What a glutamate-rich patch on ThiS asks of a nanobody

One phenylalanine gives this site its character. It sits in a loop of the target, a greasy aromatic ring in a neighborhood crowded with glutamates, so a binder has to satisfy oil and negative charge side by side. The target is the sulfur carrier protein ThiS from an Akkermansiaceae bacterium, a small protein that carries sulfur for making the thiazole part of thiamine.

Target sequence: MISASKISLIAKTARFPNNSLSGGNYFMKIHLNGNPHELEKPIHLADLLENIGFGGKPVVVELNEEAVFPRDYSKVIVEEGARVEVVTLAAGG

The binder is a nanobody, a single antibody domain that reaches its target mainly through three loops, CDR1, CDR2 and CDR3.

Starting nanobody: EVQLVESGGGLVQAGGSLGLSCSASGLILSSHVVGWYRQAPGKQREFVARIFFDSLARYADTVKGRFTISRDNAKNTVYLQMNSLKPEDTAVYYCSSQRSIDDRYWGQGTLVTVSS

Here is the predicted structure of the unmutated complex.
């Protein structure tokens, strides 16, 4: 489970500073299971799942209210403003 | 040939209930993720409810607590029970069956009209 209390600040400075940010870092923002979540840049859904501890785990995923299937995780990009729902499948079934 | 056929639509008073069904031929619904979507006149099609092949159900916020999706694998059919209906639930309701981003089928839709 990803904690909703992530640090508030990672810049896009790994590429080029956005001149609309004065004196700080900024992140791309998404909603993960109803909570704000910050990313440095758009990433594949597969990478997001790995980063939050669900890589290779039996989960169901919805992106912007559409189901995403395991064979498609590496094809789908999570972008600014995305709503991602990840639900673990129950043991035994 | 794959077909999804919705049925059960009709006219109902606000506060009433209506049950929809989606029957499939040419595919086994239990191996698919099945969803209900709706489209009101002049609006974009929107997600309503989805049931995964392990029977996990997901709902749009606007219908949570009022709608229930279920599956009867023996009948190759998925149902949407709609309770406490409101005029804003008026739409054509579509069944959709999917196994991947590129493998999706749609039914022709069934009209639900909720009058005040």
């Amino acid at each position: 489970m990803i904690s909703a209390s992530k640090i508030s600040l990672i810049a896009k400075t790994a590429r080029f500073p956005n001149n609309s940010l004065s004196g700080g870092n900024y992140f791309m923002k998404i909603h993960l299971n109803g909570n704000p979540h910050e990313l440095e840049k758009p990433i594949h859904l597969a990478d997001l799942l790995e980063n939050i501890g669900f890589g290779g785990k039996p989960v169901v995923v919805e992106l912007n209210e559409e189901a995403v299937f395991p064979r498609d995780y590496s094809k789908v990009i999570v972008e600014e403003g995305a709503r991602v729902e990840v639900v673990t499948l129950a043991a035994g079934g | 040939e794959v077909q999804l056929v919705e049925s059960g639509g009709g006219l109902v008073q606000a506060g009433g209930s209506l049950g929809l069904s989606c029957s499939a031929s040419g595919l086994i619904l239990s191996s698919h993720v099945v969803g209900w979507y709706r489209q009101a006149p002049g609006k974009q099609r929107e997600f309503v409810a989805r049931i995964f092949f392990d029977s996990l159900a997901r709902y749009a916020d606007t219908v949570k607590g009022r709608f229930t999706i279920s599956r009867d694998n023996a009948k190759n059919t998925v149902y949407l029970q709609m309770n406490s209906l409101k005029p804003e639930d008026t739409a054509v309701y579509y069944c959709s069956s999917q196994r991947s981003i590129d493998d999706r089928y749609w039914g022709q839709g069934t009209l639900v009209t909720v009058s005040s």

Numbering runs straight along each chain. No binding was measured: the structures and the outcomes below are all computed by a predictive model.

The phenylalanine is the target's F69. Around it lie the target's E62, E65, E66 and E85, the small hydrophobic residues V60, A67 and V87, and a stretch with R71, D72 and K75. In the starting pose, the binder's V33 and Q98 pack on F69. Its R50, R58 and R104 form salt bridges with the glutamates, while F52 and L56 cover the hydrophobic strand. This design is the first template. Each step tries swaps on the current template, which changes only when a step improves on it.

1. Can extra positive charge help against so acidic a site? The swaps are V to R at position 33, R to K at 58, R to K at 99 and I to K at 101. In the template, V33 packs on the target's F69, R58 bridges E62 and E85, R99 only grazes F69 and R71, and I101 packs on D72 while its backbone hydrogen-bonds there.
Prediction: computed binding goes down by a large margin, and the template stays. The model finds no placement it trusts, so there are no new contacts to read. A likely cost is the long, charged arginine replacing a small greasy side chain at F69, though four swaps together cannot prove it.

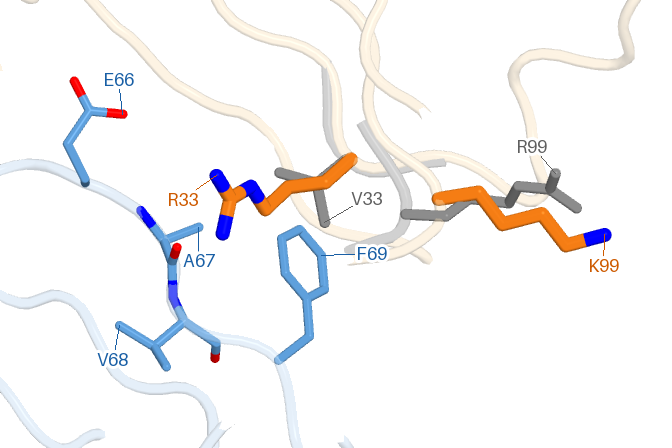
V to R at 33 and R to K at 99, laid onto the earlier pose near the target's E66, A67 and F69; old side chains are gray, new ones orange and target residues blue. Only one of the repeated predictions is pictured each time, with dashes for its possible hydrogen bonds; a bond that most other predictions lack is treated as absent in the text.

2. Does the middle of CDR2 need an aromatic ring, or will a flexible chain do? This step swaps F to M at 52, D to S at 54, R to I at 99 and I to Y at 101. F52 packs on the target's V60, E62 and A67; D54 and R99 make only marginal contacts; I101 sits on D72.
Prediction: binding is far weaker, and the template is unchanged. No reliable pose emerges. Losing the flat ring at 52 may matter, but the other three swaps share the blame.

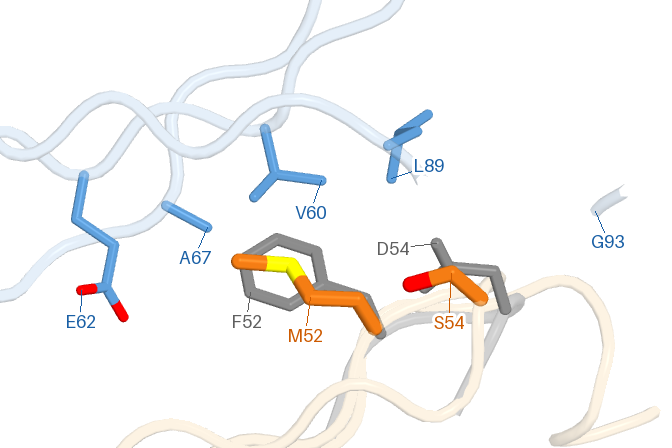
F to M at 52 and D to S at 54, laid onto the earlier pose beside the target's V60, E62, A67 and L89.

3. What if the ring at 52 stays but gains a hydroxyl? The swaps are F to Y at 52 and D to N at 103. F52 covers the target's V60, E62 and A67, while D103 has no steady contact with the target.
Prediction: binding is stronger, and both swaps carry forward into a new template. Y52 still packs on V60 and A67 and now hydrogen-bonds to E62; N103 still touches nothing steadily, and L56 loses its packing on V87. The likely gain is a polar group that can answer E62 without giving up the ring.

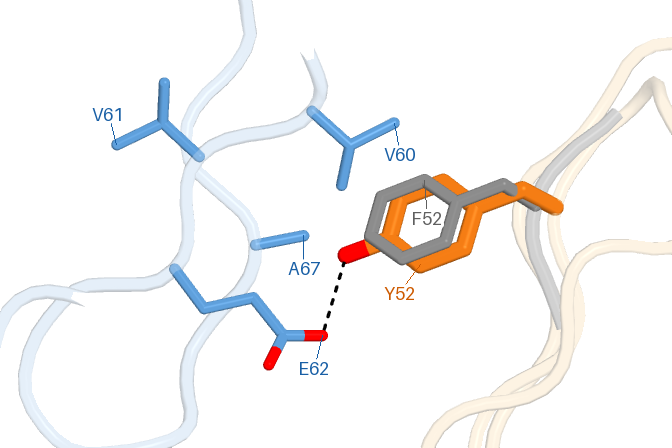
F to Y at 52, beside the target's V60, V61, E62 and A67.

4. How much does the positive charge at 50 count? This step swaps R to E at 50, D to Y at 54, R to N at 99 and R to H at 104. R50 bridges the target's E62 and E66, hydrogen-bonds to the backbone of E65 and packs on A67. R104 also bridges E66, while D54 and R99 contribute little.
Prediction: binding falls steeply, so the template holds. The predicted complex loses its definition. A glutamate at 50 would face the target's glutamates with like charge, a probable source of repulsion, though the step does not isolate it.

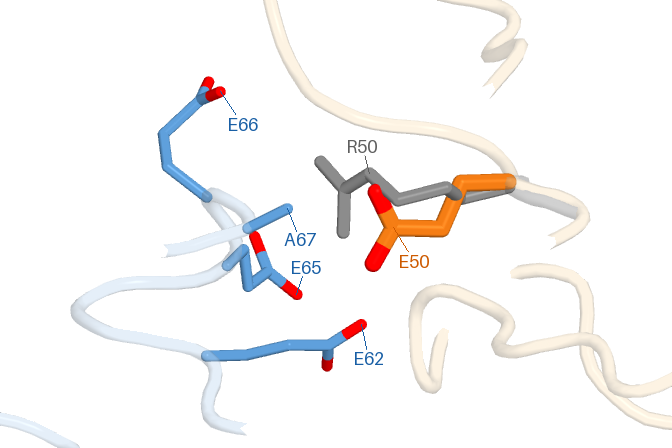
R to E at 50, laid onto the earlier pose among the target's E62, E65, E66 and A67.

5. Can a small polar side chain stand in for the tyrosine? The swaps are Y to N at 52 and I to G at 101. Y52 packs on the target's V60 and A67 and hydrogen-bonds to E62; I101 packs on D72 and holds it through a backbone hydrogen bond.
Prediction: binding is much weaker, and the template remains. The model cannot place the pair with confidence. Asparagine is polar but has no ring to cover V60 and A67, and glycine strips the side chain from 101. Either loss could contribute.

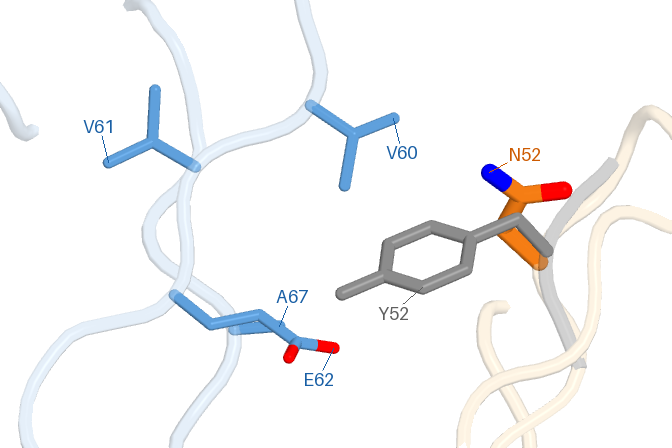
Y to N at 52, laid onto the earlier pose near the target's V60, V61, E62 and A67.

6. What do four gentler changes do together? They are H to Y at 32, S to G at 55, R to N at 99 and I to L at 101. Positions 32 and 55 have no steady target contact, R99 grazes F69, and I101 packs on D72 with a backbone hydrogen bond.
Prediction: binding goes up, and all four swaps join the template. Yet the listed contacts hardly move: N99 still grazes F69, and L101 keeps both its packing and its backbone bond to D72. The contacts do not explain the gain, and no single swap can claim it.

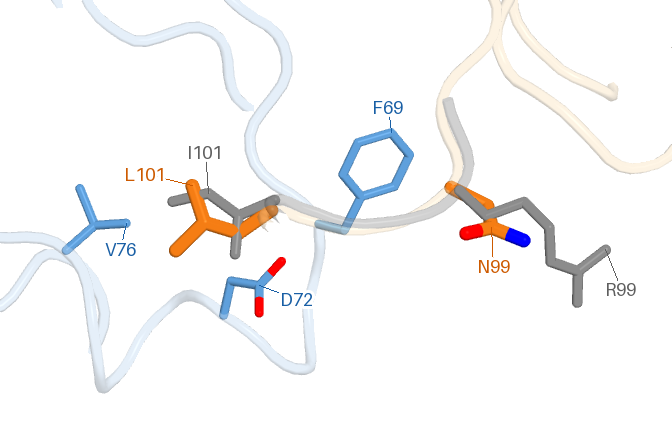
I to L at 101 and R to N at 99, near the target's F69, D72 and V76.

7. Would an aromatic ring at 54 make up for losing one at 52? The swaps are Y to M at 52 and D to Y at 54. Y52 packs on the target's V60, E62 and A67 and hydrogen-bonds to E62, whereas D54 only brushes L89.
Prediction: the answer is a large drop in binding, and the template stands. No dependable interface forms. Methionine is greasy but lacks both the ring and the hydroxyl, which may explain part of the fall; the bulky tyrosine at 54 may add to it.

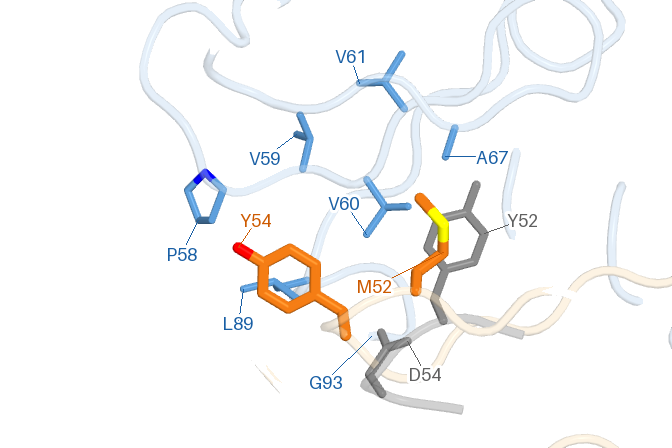
Y to M at 52 and D to Y at 54, near the target's V60, V61, A67 and L89.

8. Does the edge of CDR2 prefer charge or grease? This step swaps F to P at 53 and D to V at 54. Both old residues make slight contacts, F53 with the target's F69 and D54 with L89.
Prediction: binding is stronger, and both swaps are carried forward. P53 no longer has a steady contact, V54 still only brushes L89, and L101 in CDR3 gains packing on K75. Valine is a more natural neighbor for leucine than a charged aspartate is, which may help, but the two swaps are not separated.

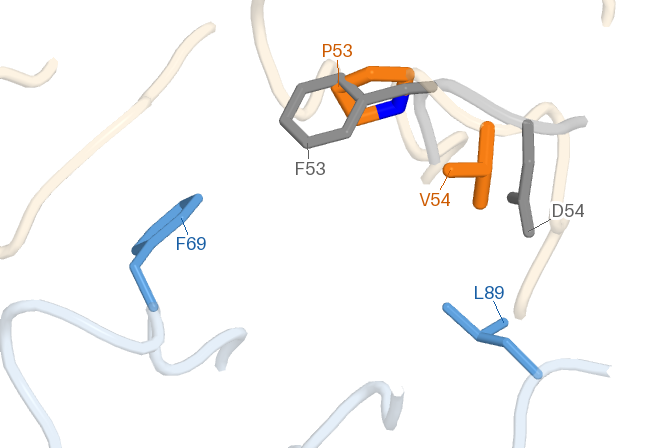
D to V at 54 and F to P at 53, near the target's F69 and L89.

9. Can both loops be reshaped at once? The swaps are Y to E at 52, L to P at 56, S to P at 100 and L to F at 101. Y52 covers V60 and A67 and hydrogen-bonds to E62, L56 packs on V60 and V87, S100 rests on R71, and L101 packs on D72, K75 and V76.
Prediction: computed binding collapses, leaving the template as it is. The pose cannot be trusted. A negative side chain at 52 is a poor match for the target's E62, one plausible cause among several.

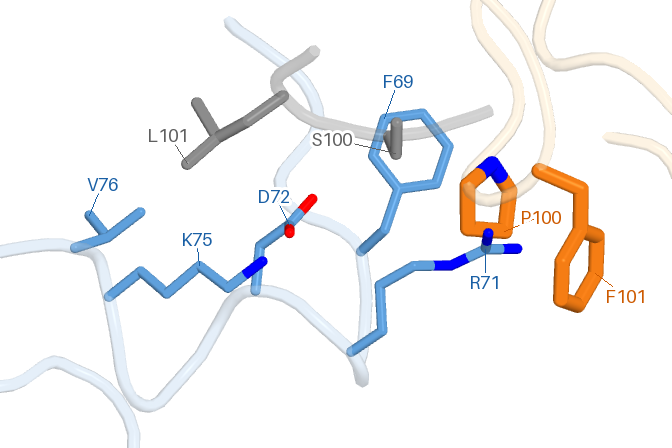
L to F at 101 and S to P at 100, laid onto the earlier pose near the target's R71, D72, K75 and V76.

10. If negative charge looks awkward beside E62, what about positive? This step swaps Y to K at 52 and S to G at 100. Y52 has its packing on V60 and A67 and its hydrogen bond to E62; S100 packs on R71.
Prediction: binding is again far weaker, and the template is kept. The model gives no firm placement. Lysine could attract E62, but it cannot replace an aromatic ring over V60 and A67, so charge alone is probably not enough here.

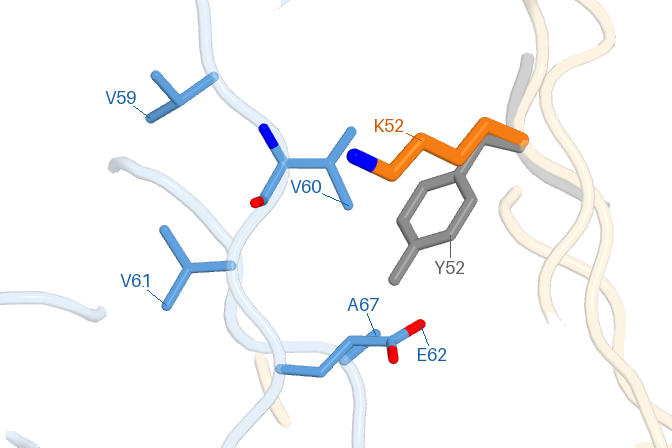
Y to K at 52, laid onto the earlier pose beside the target's V60, E62 and A67.

11. Is there room for more grease around F69 and R71? The swaps are V to F at 33 and S to L at 100. V33 packs on the target's F69, and S100 packs on R71.
Prediction: binding drops sharply, and the template does not change. Confidence in the pose disappears. Both new side chains are much larger than the old ones, so crowding is a reasonable guess, with no way to say which matters more.

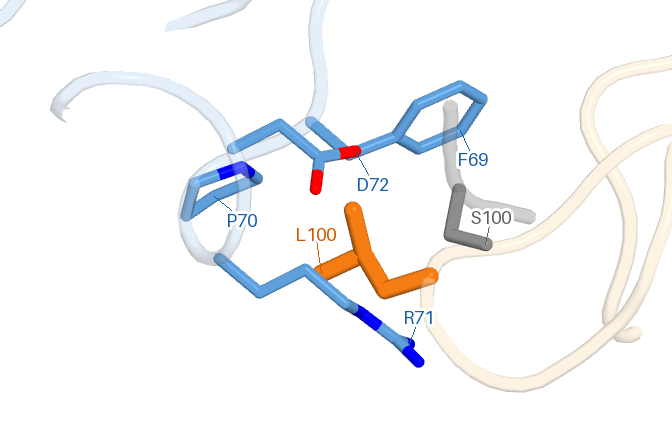
S to L at 100, laid onto the earlier pose near the target's F69, R71 and D72.

12. Can the arginines of CDR2 be replaced by rings? This step swaps V to M at 33, R to H at 50, R to F at 58 and L to E at 101. V33 sits on F69; R50 bridges E62 and E66; R58 bridges E62 and packs on V87; L101 packs on D72, K75 and V76.
Prediction: binding is much weaker, and the template survives intact. No credible complex appears. Phenylalanine has no charge and histidine usually little, so the glutamates probably lose their partners, though the swaps at 33 and 101 may also hurt.

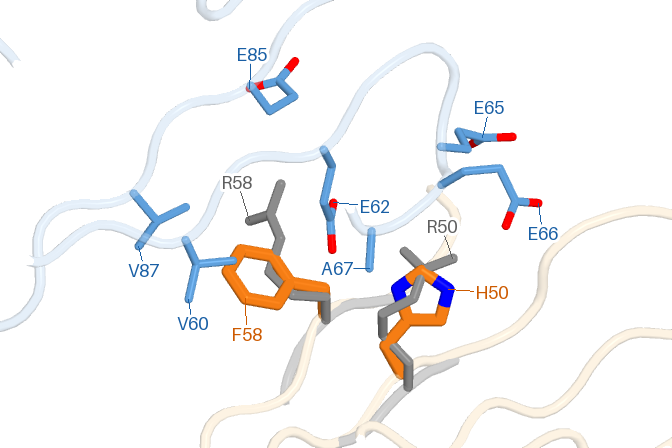
R to F at 58 and R to H at 50, laid onto the earlier pose among the target's E62, E65, E66 and E85.

13. Can the ring move from 52 to 56? The swaps are Y to T at 52 and L to F at 56. Y52 packs on V60 and A67 and hydrogen-bonds to E62, while L56 packs on V60 and V87.
Prediction: a large loss of binding, with the template retained. The interface is left unresolved. Threonine keeps a hydroxyl but is much smaller than tyrosine, so the hydroxyl without the ring is probably insufficient; the bulkier residue at 56 may also matter.

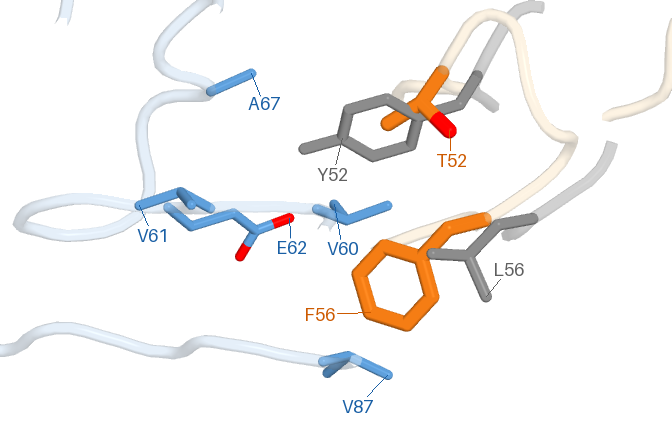
Y to T at 52 and L to F at 56, near the target's V60, E62, A67 and V87.

14. What do a rigid residue at 52 and a weaker base at 104 do? The swaps are Y to P at 52 and R to H at 104. Y52 has its ring on V60 and A67 and its bond to E62; R104 forms a salt bridge with E66.
Prediction: binding goes down heavily, and the template is untouched. Again the model cannot settle the complex. Proline offers neither an aromatic ring nor a hydroxyl, and histidine is a less dependable positive charge. The two effects cannot be told apart.

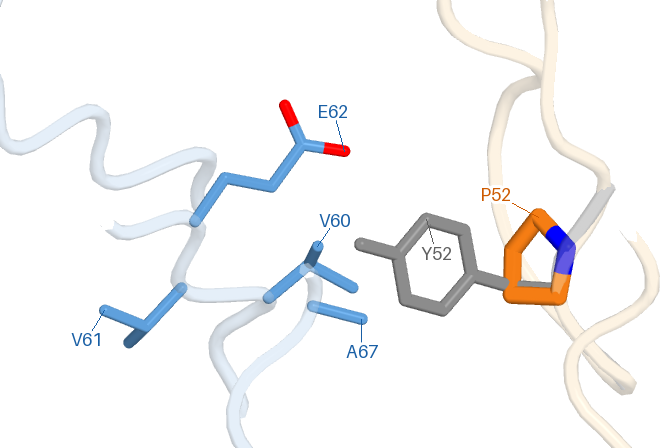
Y to P at 52, laid onto the earlier pose near the target's V60, V61, E62 and A67.

15. What if the charge at 58 is reversed? This step swaps R to D at 58 and D to Y at 102. R58 packs on E62 and V87 and forms a salt bridge with E62, while D102 makes only a faint contact with K75.
Prediction: binding is far weaker, so the template carries on. No trustworthy pose results. Aspartate would set negative against negative at E62, the likeliest trouble, although the swap at 102 is not ruled out.

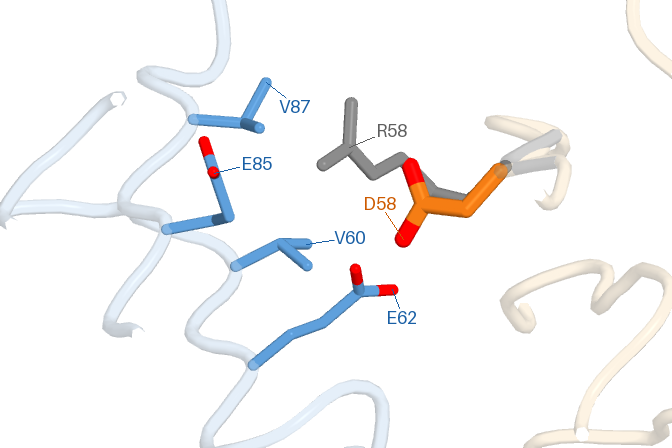
R to D at 58, laid onto the earlier pose near the target's V60, E62, E85 and V87.

16. Can histidine hold position 50 when its neighbors change too? The swaps are R to H at 50, V to S at 54, Q to Y at 98 and S to K at 100. R50 bridges E62 and E66, V54 brushes L89, Q98 packs on F69, and S100 packs on R71.
Prediction: computed binding plunges, and the template stays in place. The binder has no clear seat on the target. Weaker positive charge at 50 may be part of it, as may a lysine placed near R71, where like charges meet.

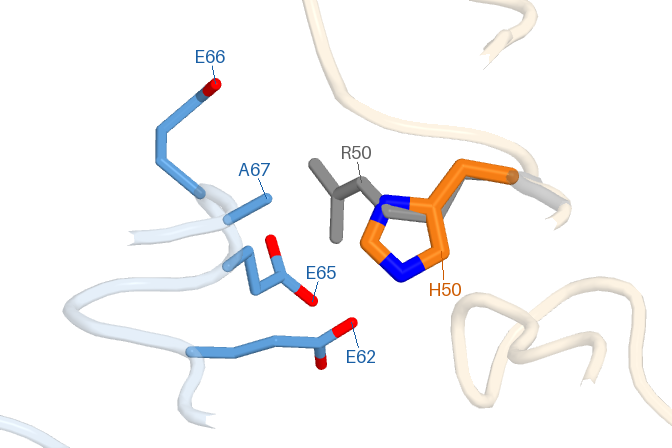
R to H at 50, laid onto the earlier pose among the target's E62, E65, E66 and A67.

17. Would an acid at 100 pair with R71? This step swaps Y to G at 52 and S to D at 100. Y52 packs on V60 and A67 and hydrogen-bonds to E62; S100 packs on R71.
Prediction: binding is much weaker, and the template persists. A confident arrangement is missing. Aspartate has the right charge for R71, but glycine at 52 removes the whole side chain there, and that loss probably outweighs any benefit.

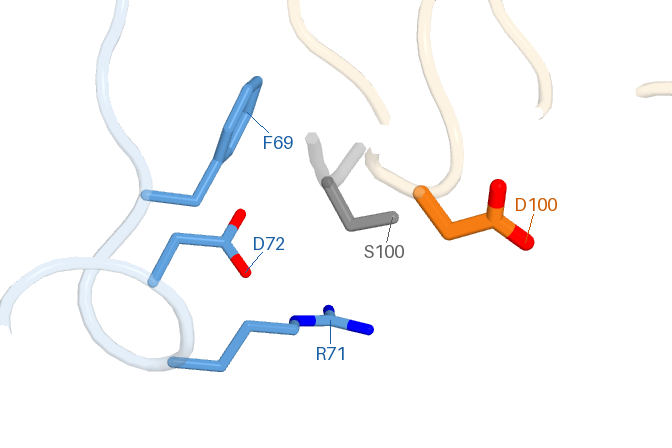
S to D at 100, laid onto the earlier pose near the target's F69, R71 and D72.

18. Can tyrosine, useful at 52, serve elsewhere? The swaps are R to Y at 50 and L to Y at 101. R50 bridges E62 and E66 and hydrogen-bonds to the backbone of E65; L101 packs on D72, K75 and V76 and makes a backbone bond to D72.
Prediction: binding falls a long way, and the template is kept. The modelled pose is not reliable. Tyrosine at 50 carries no positive charge to meet two glutamates, a likely cost, while the part played by 101 remains open.

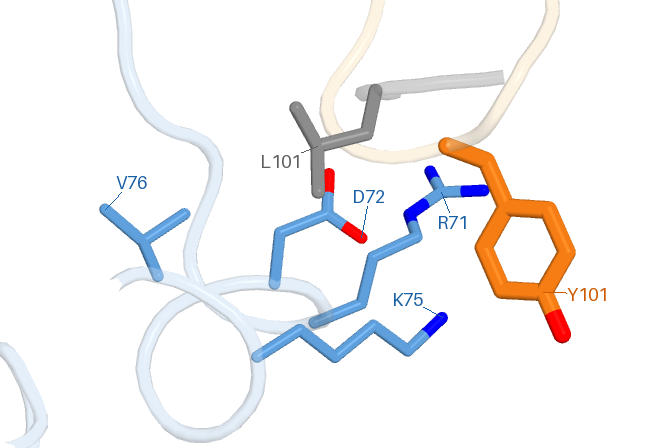
L to Y at 101, laid onto the earlier pose near the target's R71, D72, K75 and V76.

The best design is therefore the template from step 8, which combines the swaps of steps 3, 6 and 8. Its predicted binding is far stronger than that of the starting nanobody, and its modelled interface is confident.

Final nanobody: EVQLVESGGGLVQAGGSLGLSCSASGLILSSYVVGWYRQAPGKQREFVARIYPVGLARYADTVKGRFTISRDNAKNTVYLQMNSLKPEDTAVYYCSSQNSLDNRYWGQGTLVTVSS

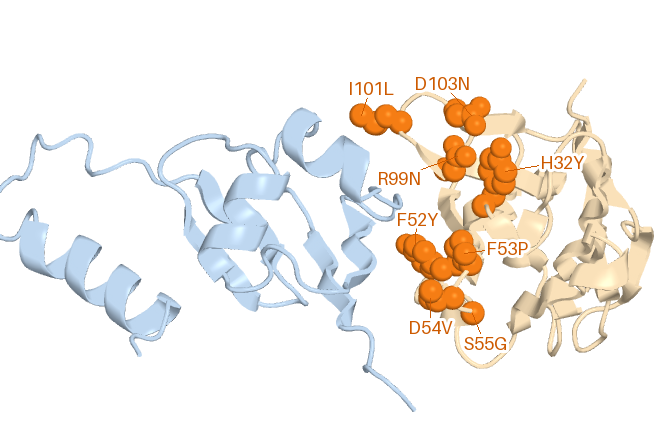
The whole final complex, with the target in pale blue, the binder in pale orange and the side chains that differ from the start as orange spheres.

What does this target want from a binder? The predictions favor positive charge facing the glutamates: arginine at 50 for E62 and E66, at 58 for E62, and at 104 for E66. Every replacement tried at these positions, even lysine at 58, belongs to a step that falls far behind. Position 52 favors tyrosine, which joins an aromatic ring over V60 and A67 to a hydrogen bond with E62. Phenylalanine serves in the starting design, but none of the non-aromatic replacements appears in a step that holds up.

Around that core, the predictions favor keeping the compact valine at 33 and the glutamine at 98 against F69, leucine at 56 against V60 and V87, and the small serine at 100 beside R71. At 101, leucine suits the patch of D72, K75 and V76, and its backbone also holds D72. At the rim, valine at 54 near L89 comes with a gain, though proline at 53 arrives with it.

The things to avoid are negative charge facing the glutamates, loss of the ring at 52, and bulk or charge pressed against F69. These remain leanings rather than rules: every step changes at least two positions, so no swap is ever judged alone, and only experiments can show whether any of these designs binds.